Q: What surface does the binder cover on this PemK/MazF family toxin from Methanomicrobiaceae?
Target: MVQAGDVVLASGLFPGDRKVRPAVVISGEDPEVILVCPVSSKQPSGAAWVAVDLHDFAEGGLDFFAESYVNLSHRCRIRPSALVGKRKGRLSAETTLAICRYVEEGE
Starting binder: MRREYYEFEREIFERYRERVLRELPRDPERLIRRLIEEDPELAKYVDYDDIDDLIVAYSLLEDFYEEYRRR

Folding the sequences together gives this model.
């Protein structure tokens, strides 16, 4: 399955928006619930974020991917069926830890 | 109930398979741009000025490309 630091494509990350978007996996409480944070090329307003680029991938990556922003304030609980396509990569352990610590502390 | 997102990329691959197979490895941005210009229905699902939309469209088309390309 997926694990913390995986980069995936998922639908249903924003209310009223069905577009598929990149996201970083944070964790799951059980195998039926995946916690993710969306990734955007646009810096989110009024939210905590961390910048990532292709150098942050320990495995894989996304074509056209330039410096993008993981929205740490927008945590989404999704079902595995919301994942679309193949897993696209995995961020480095250092980047993954920084993201997950922030999300845990912000709770 | 409709599956608008990956059904869209699947329809692109089915409608334009030969073109995708030929052009996606060479110039994916140009391919997507031209398809939207030629098929206005596609403009509903991809904002050409939004790089995030391009990243997703290319990634999903690549998944279909790899699945269909057999040796």
């Amino acid at each position: 399955m997926v694990q913390a630091g995986d980069v995936v494509l998922a639908s249903g990350l924003f209310p009223g928006d069905r577009k598929v978007r990149p996201a970083v996996v944070i964790s799951g409480e059980d195998p039926e619930v995946i916690l993710v944070c969306p990734v955007s090329s646009k810096q989110p307003s009024g939210a905590a974020w961390v910048a990532v680029d292709l150098h942050d991938f320990a495995e894989g990556g996304l074509d056209f991917f330039a410096e993008s922003y993981v929205n740490l304030s927008h945590r989404c609980r999704i079902r595995p069926s919301a994942l679309v396509g193949k897993r696209k990569g995995r961020l480095s352990a250092e980047t993954t830890l920084a993201i997950c610590r922030y999300v845990e502390e912000g709770e | 109930m409709r599956r608008e997102y990956y059904e869209f990329e699947r329809e692109i691959f089915e409608r334009y398979r030969e073109r995708v197979l030929r052009e996606l490895p060479r110039d994916p941005e140009r391919l997507i741009r031209r398809l939207i210009e030629e098929d206005p229905e596609l403009a509903k699902y991809v904002d050409y000025d939004d790089i995030d939309d391009l990243i997703v469209a290319y990634s999903l088309l690549e998944d279909f490309y790899e699945e269909y390309r057999r040796r």

A: It covers strands and loops where the target's hydrophobic Leu9, Val20, Pro22, Phe64 and Phe65 lie among charged and polar residues, including Lys19, Ser41, Asp63 and Lys88. The binder's last helix makes most of the contact. All structures and binding effects here are a model's predictions, not measurements.

Q: Every replacement is in the binder. What do Tyr58→Asn and Glu62→Lys do?

A: Computed binding goes up, and this becomes the working design. Glu62 sits near the target's like-charged Asp63, whereas Lys62 forms a salt bridge with it, plausibly turning repulsion into attraction. The smaller Asn58 keeps tyrosine's hydrogen bond to that aspartate and its contact with the target's Phe64.

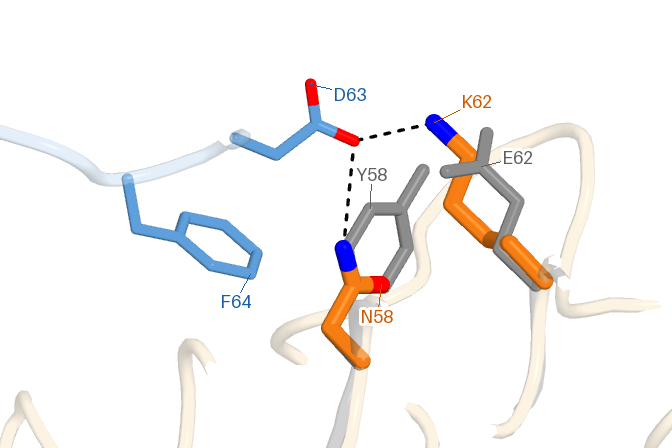
Tyr58→Asn and Glu62→Lys beside the target's Asp63 and Phe64, with old side chains gray, new ones orange and target residues blue. In every panel, a dashed line is a polar contact in that particular model; a bond that most other predictions lack is treated as absent in the text.

Q: What about Met1→Val with Leu60→His?

A: Predicted affinity is much lower, and the model cannot place the binder reliably. Met1 normally touches the target's Gly85, and Leu60 rests against its Leu9 and Val84, a greasy patch that may not suit polar histidine.

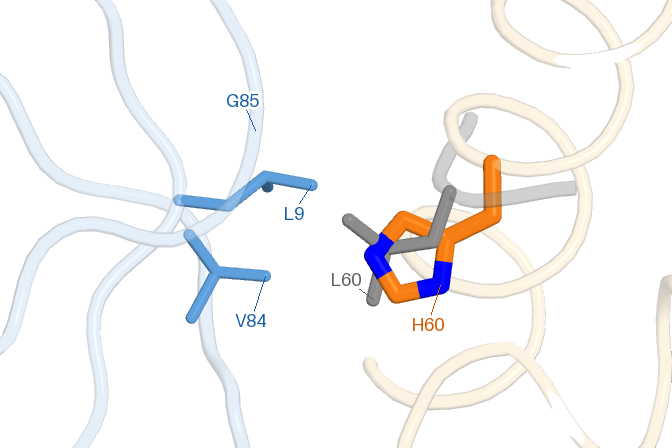
Leu60→His with the target's Leu9, Val84 and Gly85.

Q: And Arg2→Ile with Glu29→Leu?

A: Computed binding is about unchanged, so neither is kept. Arg2 only grazes the target, isoleucine makes no lasting contact, and Leu29 meets the target's Phe64 as glutamate does.

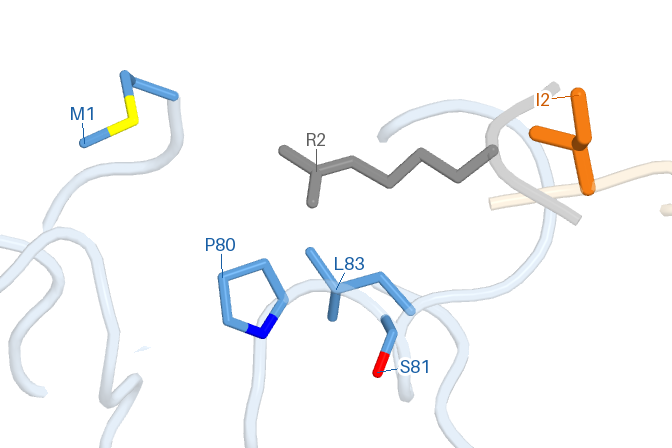
Arg2→Ile near the target's Pro80, Ser81 and Leu83.

Q: How do Glu9→Leu and Ile55→Val fare?

A: The pair is predicted to improve binding greatly and joins the working design. The contacts do not explain why: position 9, in the first helix, has no steady target contact either way, and valine meets the target's Leu62, Phe64 and Phe65 just as isoleucine does. Neither replacement can take the credit alone.

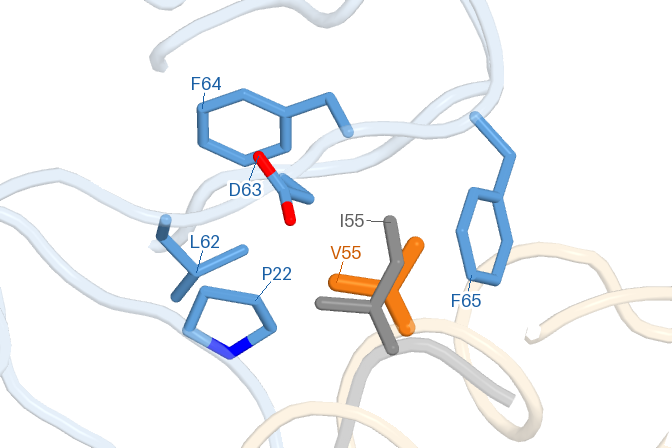
Ile55→Val among the target's Leu62, Phe64 and Phe65.

Q: What follows from Pro25→Asp and Asp63→Glu?

A: Predicted affinity stays about level, and the working design stands. Position 25 makes no lasting target contact. The binder's Glu63 preserves the salt bridge to the target's Lys88 and adds a hydrogen bond to its Lys86 backbone, suggesting that either acid fits.

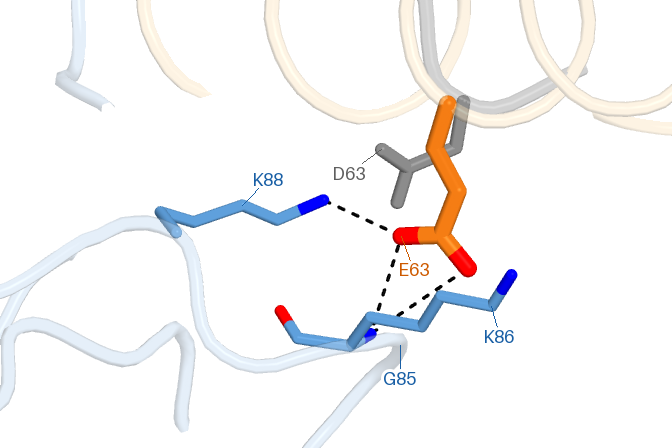
Asp63→Glu beside the target's Gly85, Lys86 and Lys88.

Q: Suppose the design has Asp52→Asn and Leu54→Ala?

A: It is predicted to bind far worse. Asp52 hydrogen-bonds to the target's Ser40 and Ser41 and lies against its Arg21, but neutral asparagine only brushes them. Alanine also gives up leucine's contact with the target's Phe65, so both losses may matter.

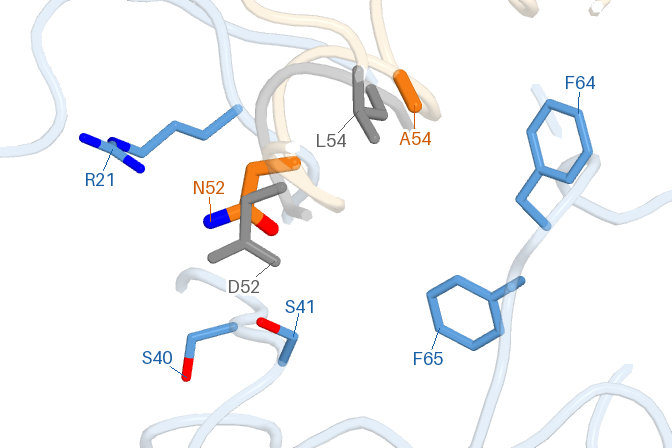
Asp52→Asn and Leu54→Ala with the target's Arg21, Ser40, Ser41 and Phe65.

Q: And Leu60→Met with Asp63→Lys?

A: Computed binding goes down sharply, with no dependable bound structure. Methionine is still hydrophobic, but lysine puts a positive charge where the binder's aspartate pairs with the target's Lys88 and touches its Lys86. Repulsion is a likely cause.

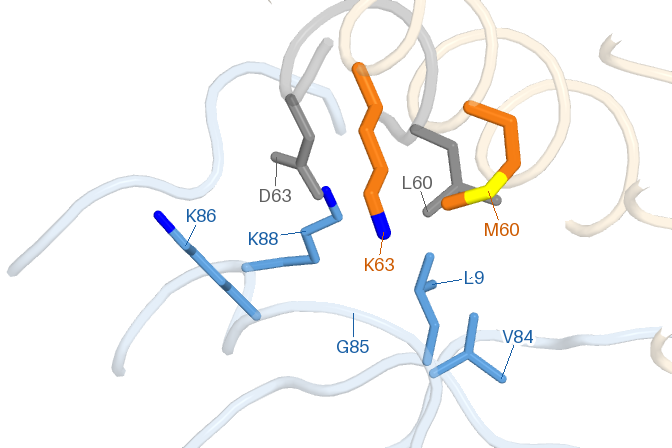
Leu60→Met and Asp63→Lys with the target's Leu9, Val84, Lys86 and Lys88.

Q: What happens with Ile51→Pro and Val56→Leu?

A: They are predicted to impair binding severely. Val56 nestles among the target's Leu9, Val20, Arg21 and Pro22, while the longer leucine loses Arg21 and Pro22. Proline retains little of isoleucine's contact with the target's Ser41 and may alter the start of the helix.

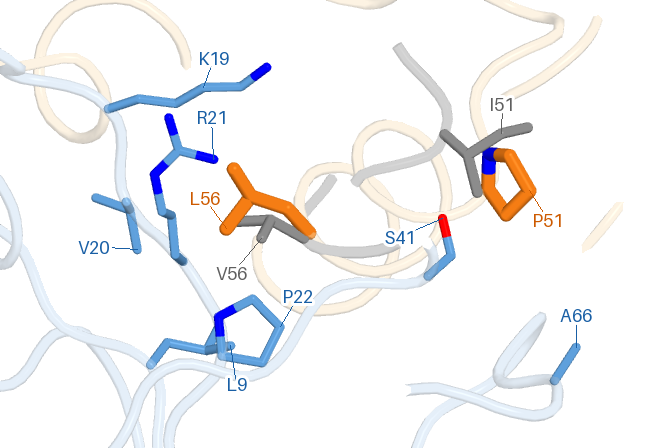
Ile51→Pro and Val56→Leu with the target's Val20, Arg21, Pro22 and Ser41.

Q: How about Ile51→Glu with Val55→Ile?

A: Predicted affinity is lower. Glu51 hardly reaches the target's Ser41, and Ile55 has the same hydrophobic partners as valine. Restoring isoleucine may undo some of the earlier gain, but the change at 51 could equally be responsible.

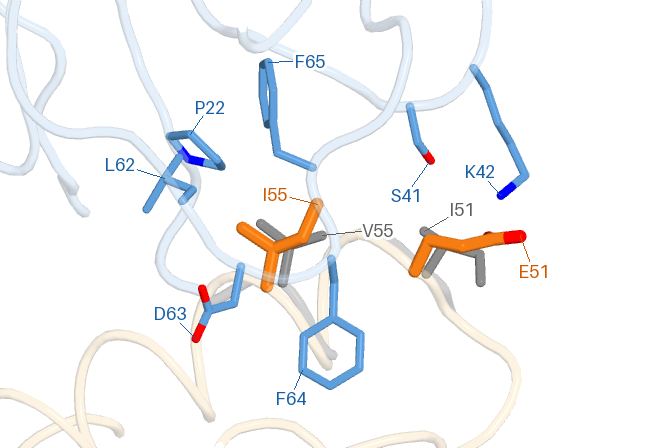
Ile51→Glu and Val55→Ile with the target's Ser41, Leu62, Phe64 and Phe65.

Q: What do Glu29→His and Asn58→Lys bring?

A: Computed binding goes down. In the working design, both positions now lean on the target's Phe65. Histidine loses steady contact, and lysine shifts to the target's Phe64 and forms a salt bridge with its Asp63, which apparently does not compensate.

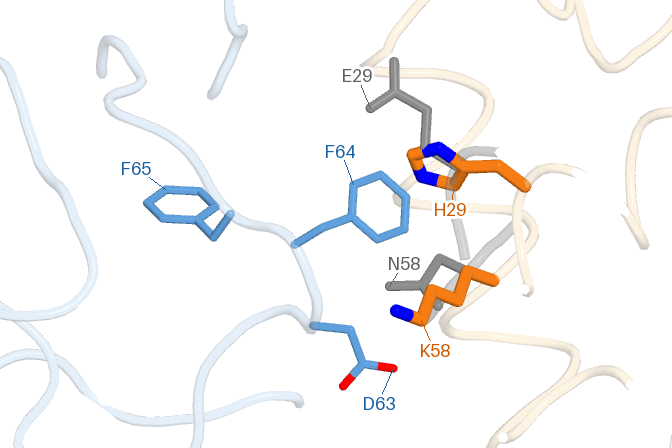
Glu29→His and Asn58→Lys with the target's Asp63, Phe64 and Phe65.

Q: And Leu54→Met with Leu60→Phe?

A: This design is predicted to bind worse. Met54 still touches the target's Phe65, and Phe60 its Leu9 and Val84. However, the binder's Val56 loses the target's Arg21, perhaps because the bulky ring nudges the helix.

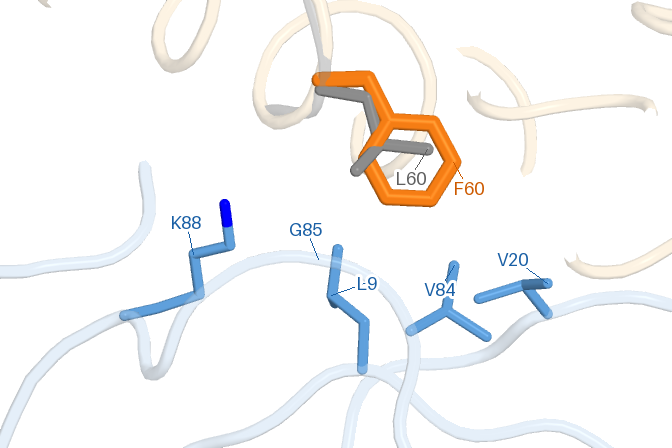
Leu60→Phe with the target's Leu9, Val20 and Val84.

Q: What comes of Asp52→Ser and Asp63→Tyr?

A: Predicted affinity is far lower, and the binder's position becomes uncertain. The pair removes the acids that engage the target's Ser40, Ser41 and Lys88, probably loosening both ends of the helix's contact.

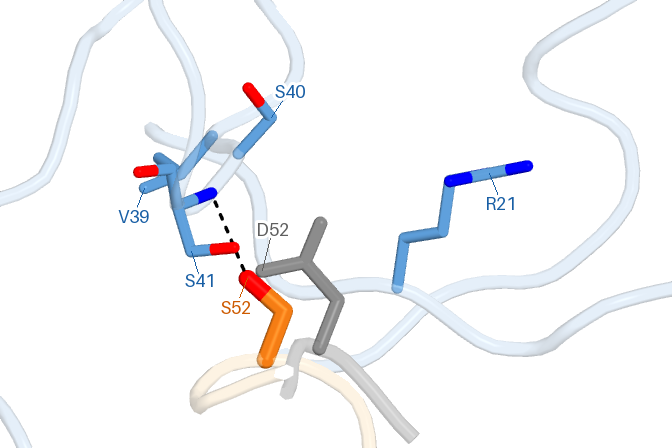
Asp52→Ser with the target's Arg21, Ser40 and Ser41.

Q: What about Val56→Phe with Asn58→Gly?

A: Computed binding drops steeply, and no trustworthy complex emerges. Phenylalanine may be too large for valine's place by the target's Val20 and Pro22. Glycine has no side chain to offer the target's Phe65 and tends to destabilize helices.

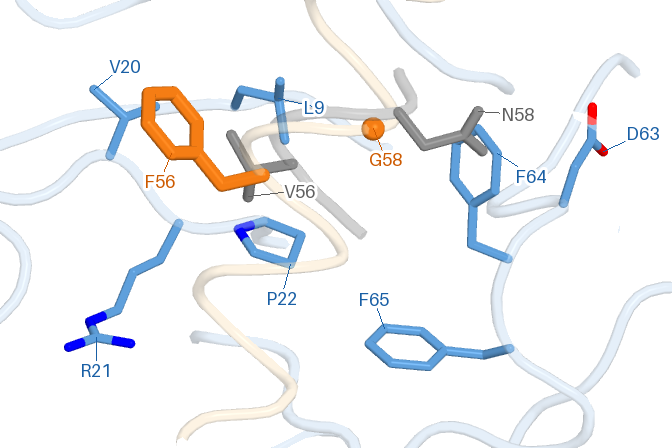
Val56→Phe and Asn58→Gly with the target's Val20, Pro22 and Phe65.

Q: And if Asn58→Gly comes with Ser59→Asp?

A: The design is predicted to bind much worse. Gly58 loses the target's Phe65. Asp59 trades serine's hydrogen bonding with the target's Lys88 for a salt bridge, but also presses against its Leu9 and Leu62, where burying a charge may be costly.

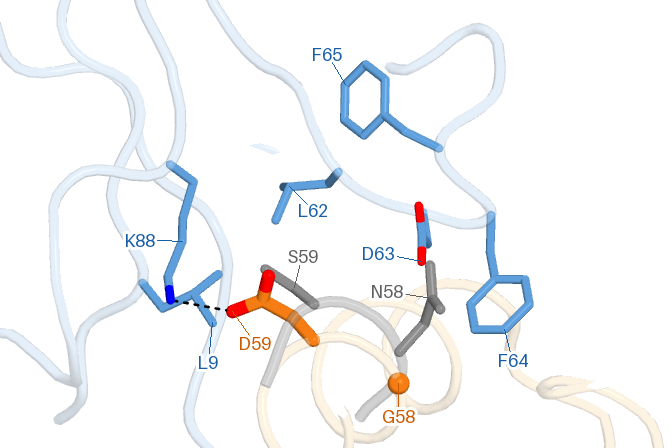
Asn58→Gly and Ser59→Asp with the target's Leu9, Leu62, Phe65 and Lys88.

Q: How do Asp52→Asn and Asp63→Gln do?

A: These neutral amides are predicted to impair binding greatly. Asn52 leaves the target's serines for its Pro22 and Val39 backbone, and Gln63 loses the salt bridge to its Lys88. Similar shape seems a poor substitute for charge.

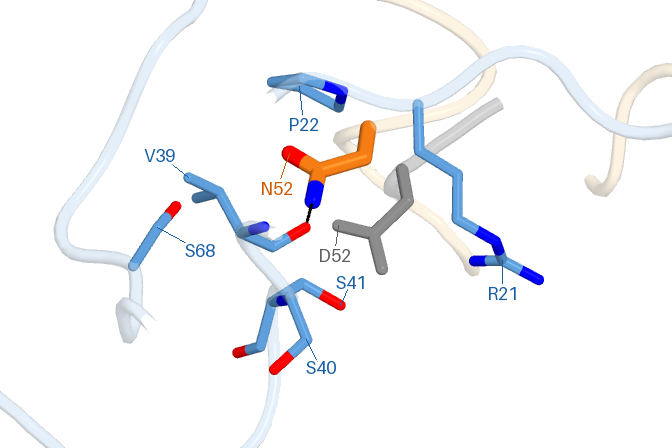
Asp52→Asn with the target's Pro22, Val39, Ser40 and Ser41.

Q: What about Ile51→Glu with Asp63→Tyr?

A: Computed binding goes down a long way, leaving no reliable placement. Ile51's contact with the target's Ser41 is at stake, and tyrosine cannot form a salt bridge with its Lys88. Glu51 is less damaging in its earlier pairing, which casts suspicion on tyrosine.

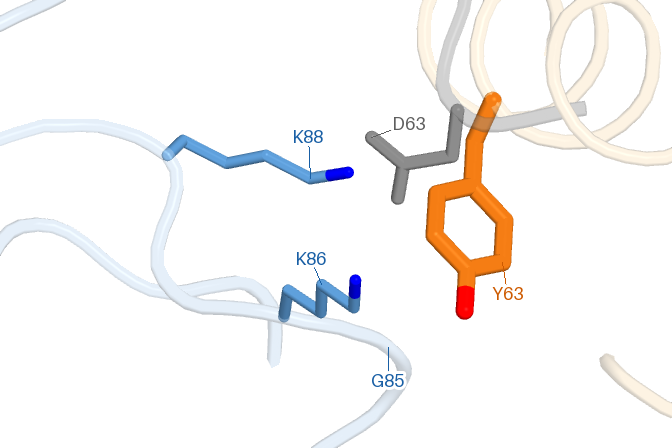
Asp63→Tyr beside the target's Gly85, Lys86 and Lys88.

Q: And Asp52→Glu with Asp63→Tyr?

A: Predicted affinity is much lower, again without a dependable complex. Glutamate keeps the charge but may overreach the target's Ser40 and Ser41. With the binder's Asp63 also gone, its own effect is unclear.

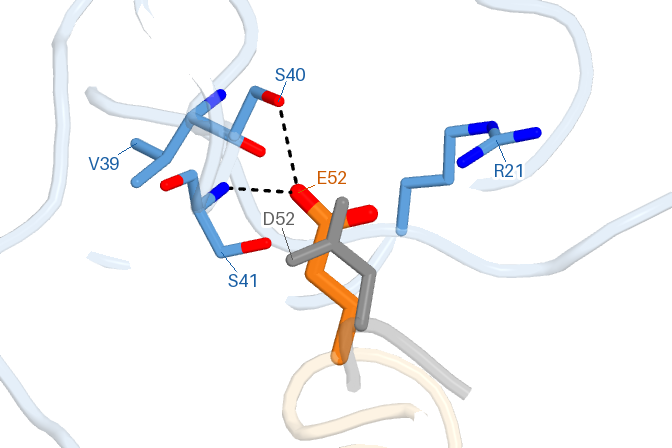
Asp52→Glu with the target's Arg21, Ser40 and Ser41.

Q: What do Met1→Leu and Leu60→Phe give?

A: They give a large fall in computed binding. Leu1 makes closer contact with the target's Arg18, and Phe60 keeps its usual partners. As in the other Phe60 design, the binder's Val56 loses the target's Arg21, though the contacts do not explain the larger drop.

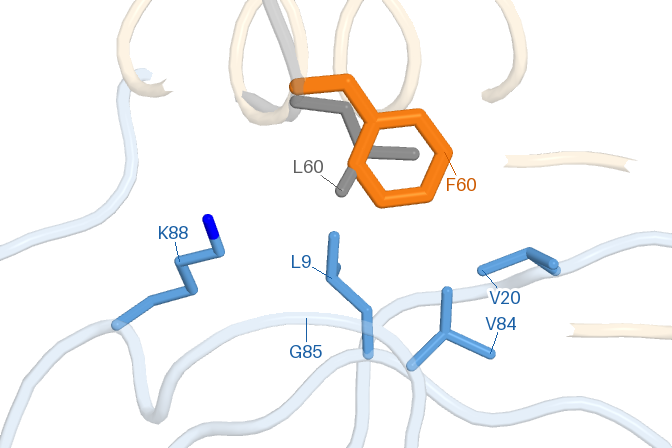
Leu60→Phe among the target's Leu9, Val84 and Gly85.

Q: And Glu29→Tyr with Asp53→Ile?

A: The result is predicted to bind far worse. Tyr29 moves from the target's Phe65 to its Asp63. Ile53 still touches the target's Lys19 but loses aspartate's salt bridges to it and Arg21, probably an important cost.

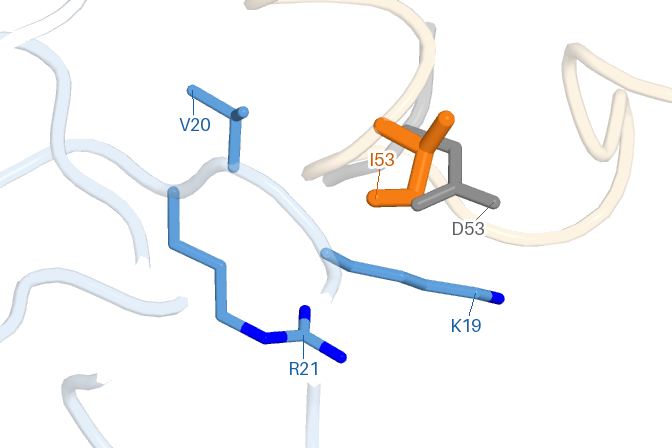
Asp53→Ile with the target's Lys19, Val20 and Arg21.

Q: Which design is best overall?

A: The working design with Glu9→Leu, Ile55→Val, Tyr58→Asn and Glu62→Lys is predicted to bind far better than the start, with a confidently modelled interface.
Final binder: MRREYYEFLREIFERYRERVLRELPRDPERLIRRLIEEDPELAKYVDYDDIDDLVVANSLLKDFYEEYRRR

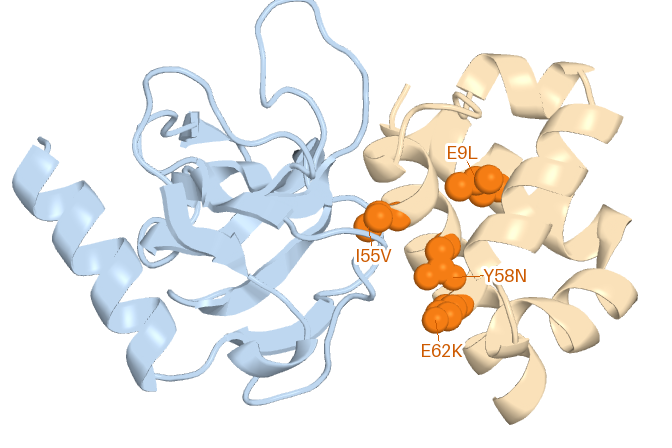
The final complex, with the target pale blue, the binder pale orange and side chains that differ from the start as orange spheres.

Q: What does this target want from a binder?

A: The predictions favor a helix with a compact hydrophobic middle and acidic flanks, although paired replacements leave individual contributions uncertain. The binder's Val55, Val56 and Leu60 fit the hydrophobic surface, with Leu54 and Asn58 against the target's Phe65. Asp52 engages the target's serines, Asp53 its Lys19 and Arg21, and small Ser59 and an acid at 63 its Lys88. Lys62 complements the target's Asp63.

The predictions argue against bulkier residues at binder positions 56 and 60, glycine at 58, aspartate at 59, and loss of negative charge at 52, 53 or 63. A new salt bridge is not enough if the fit around it suffers.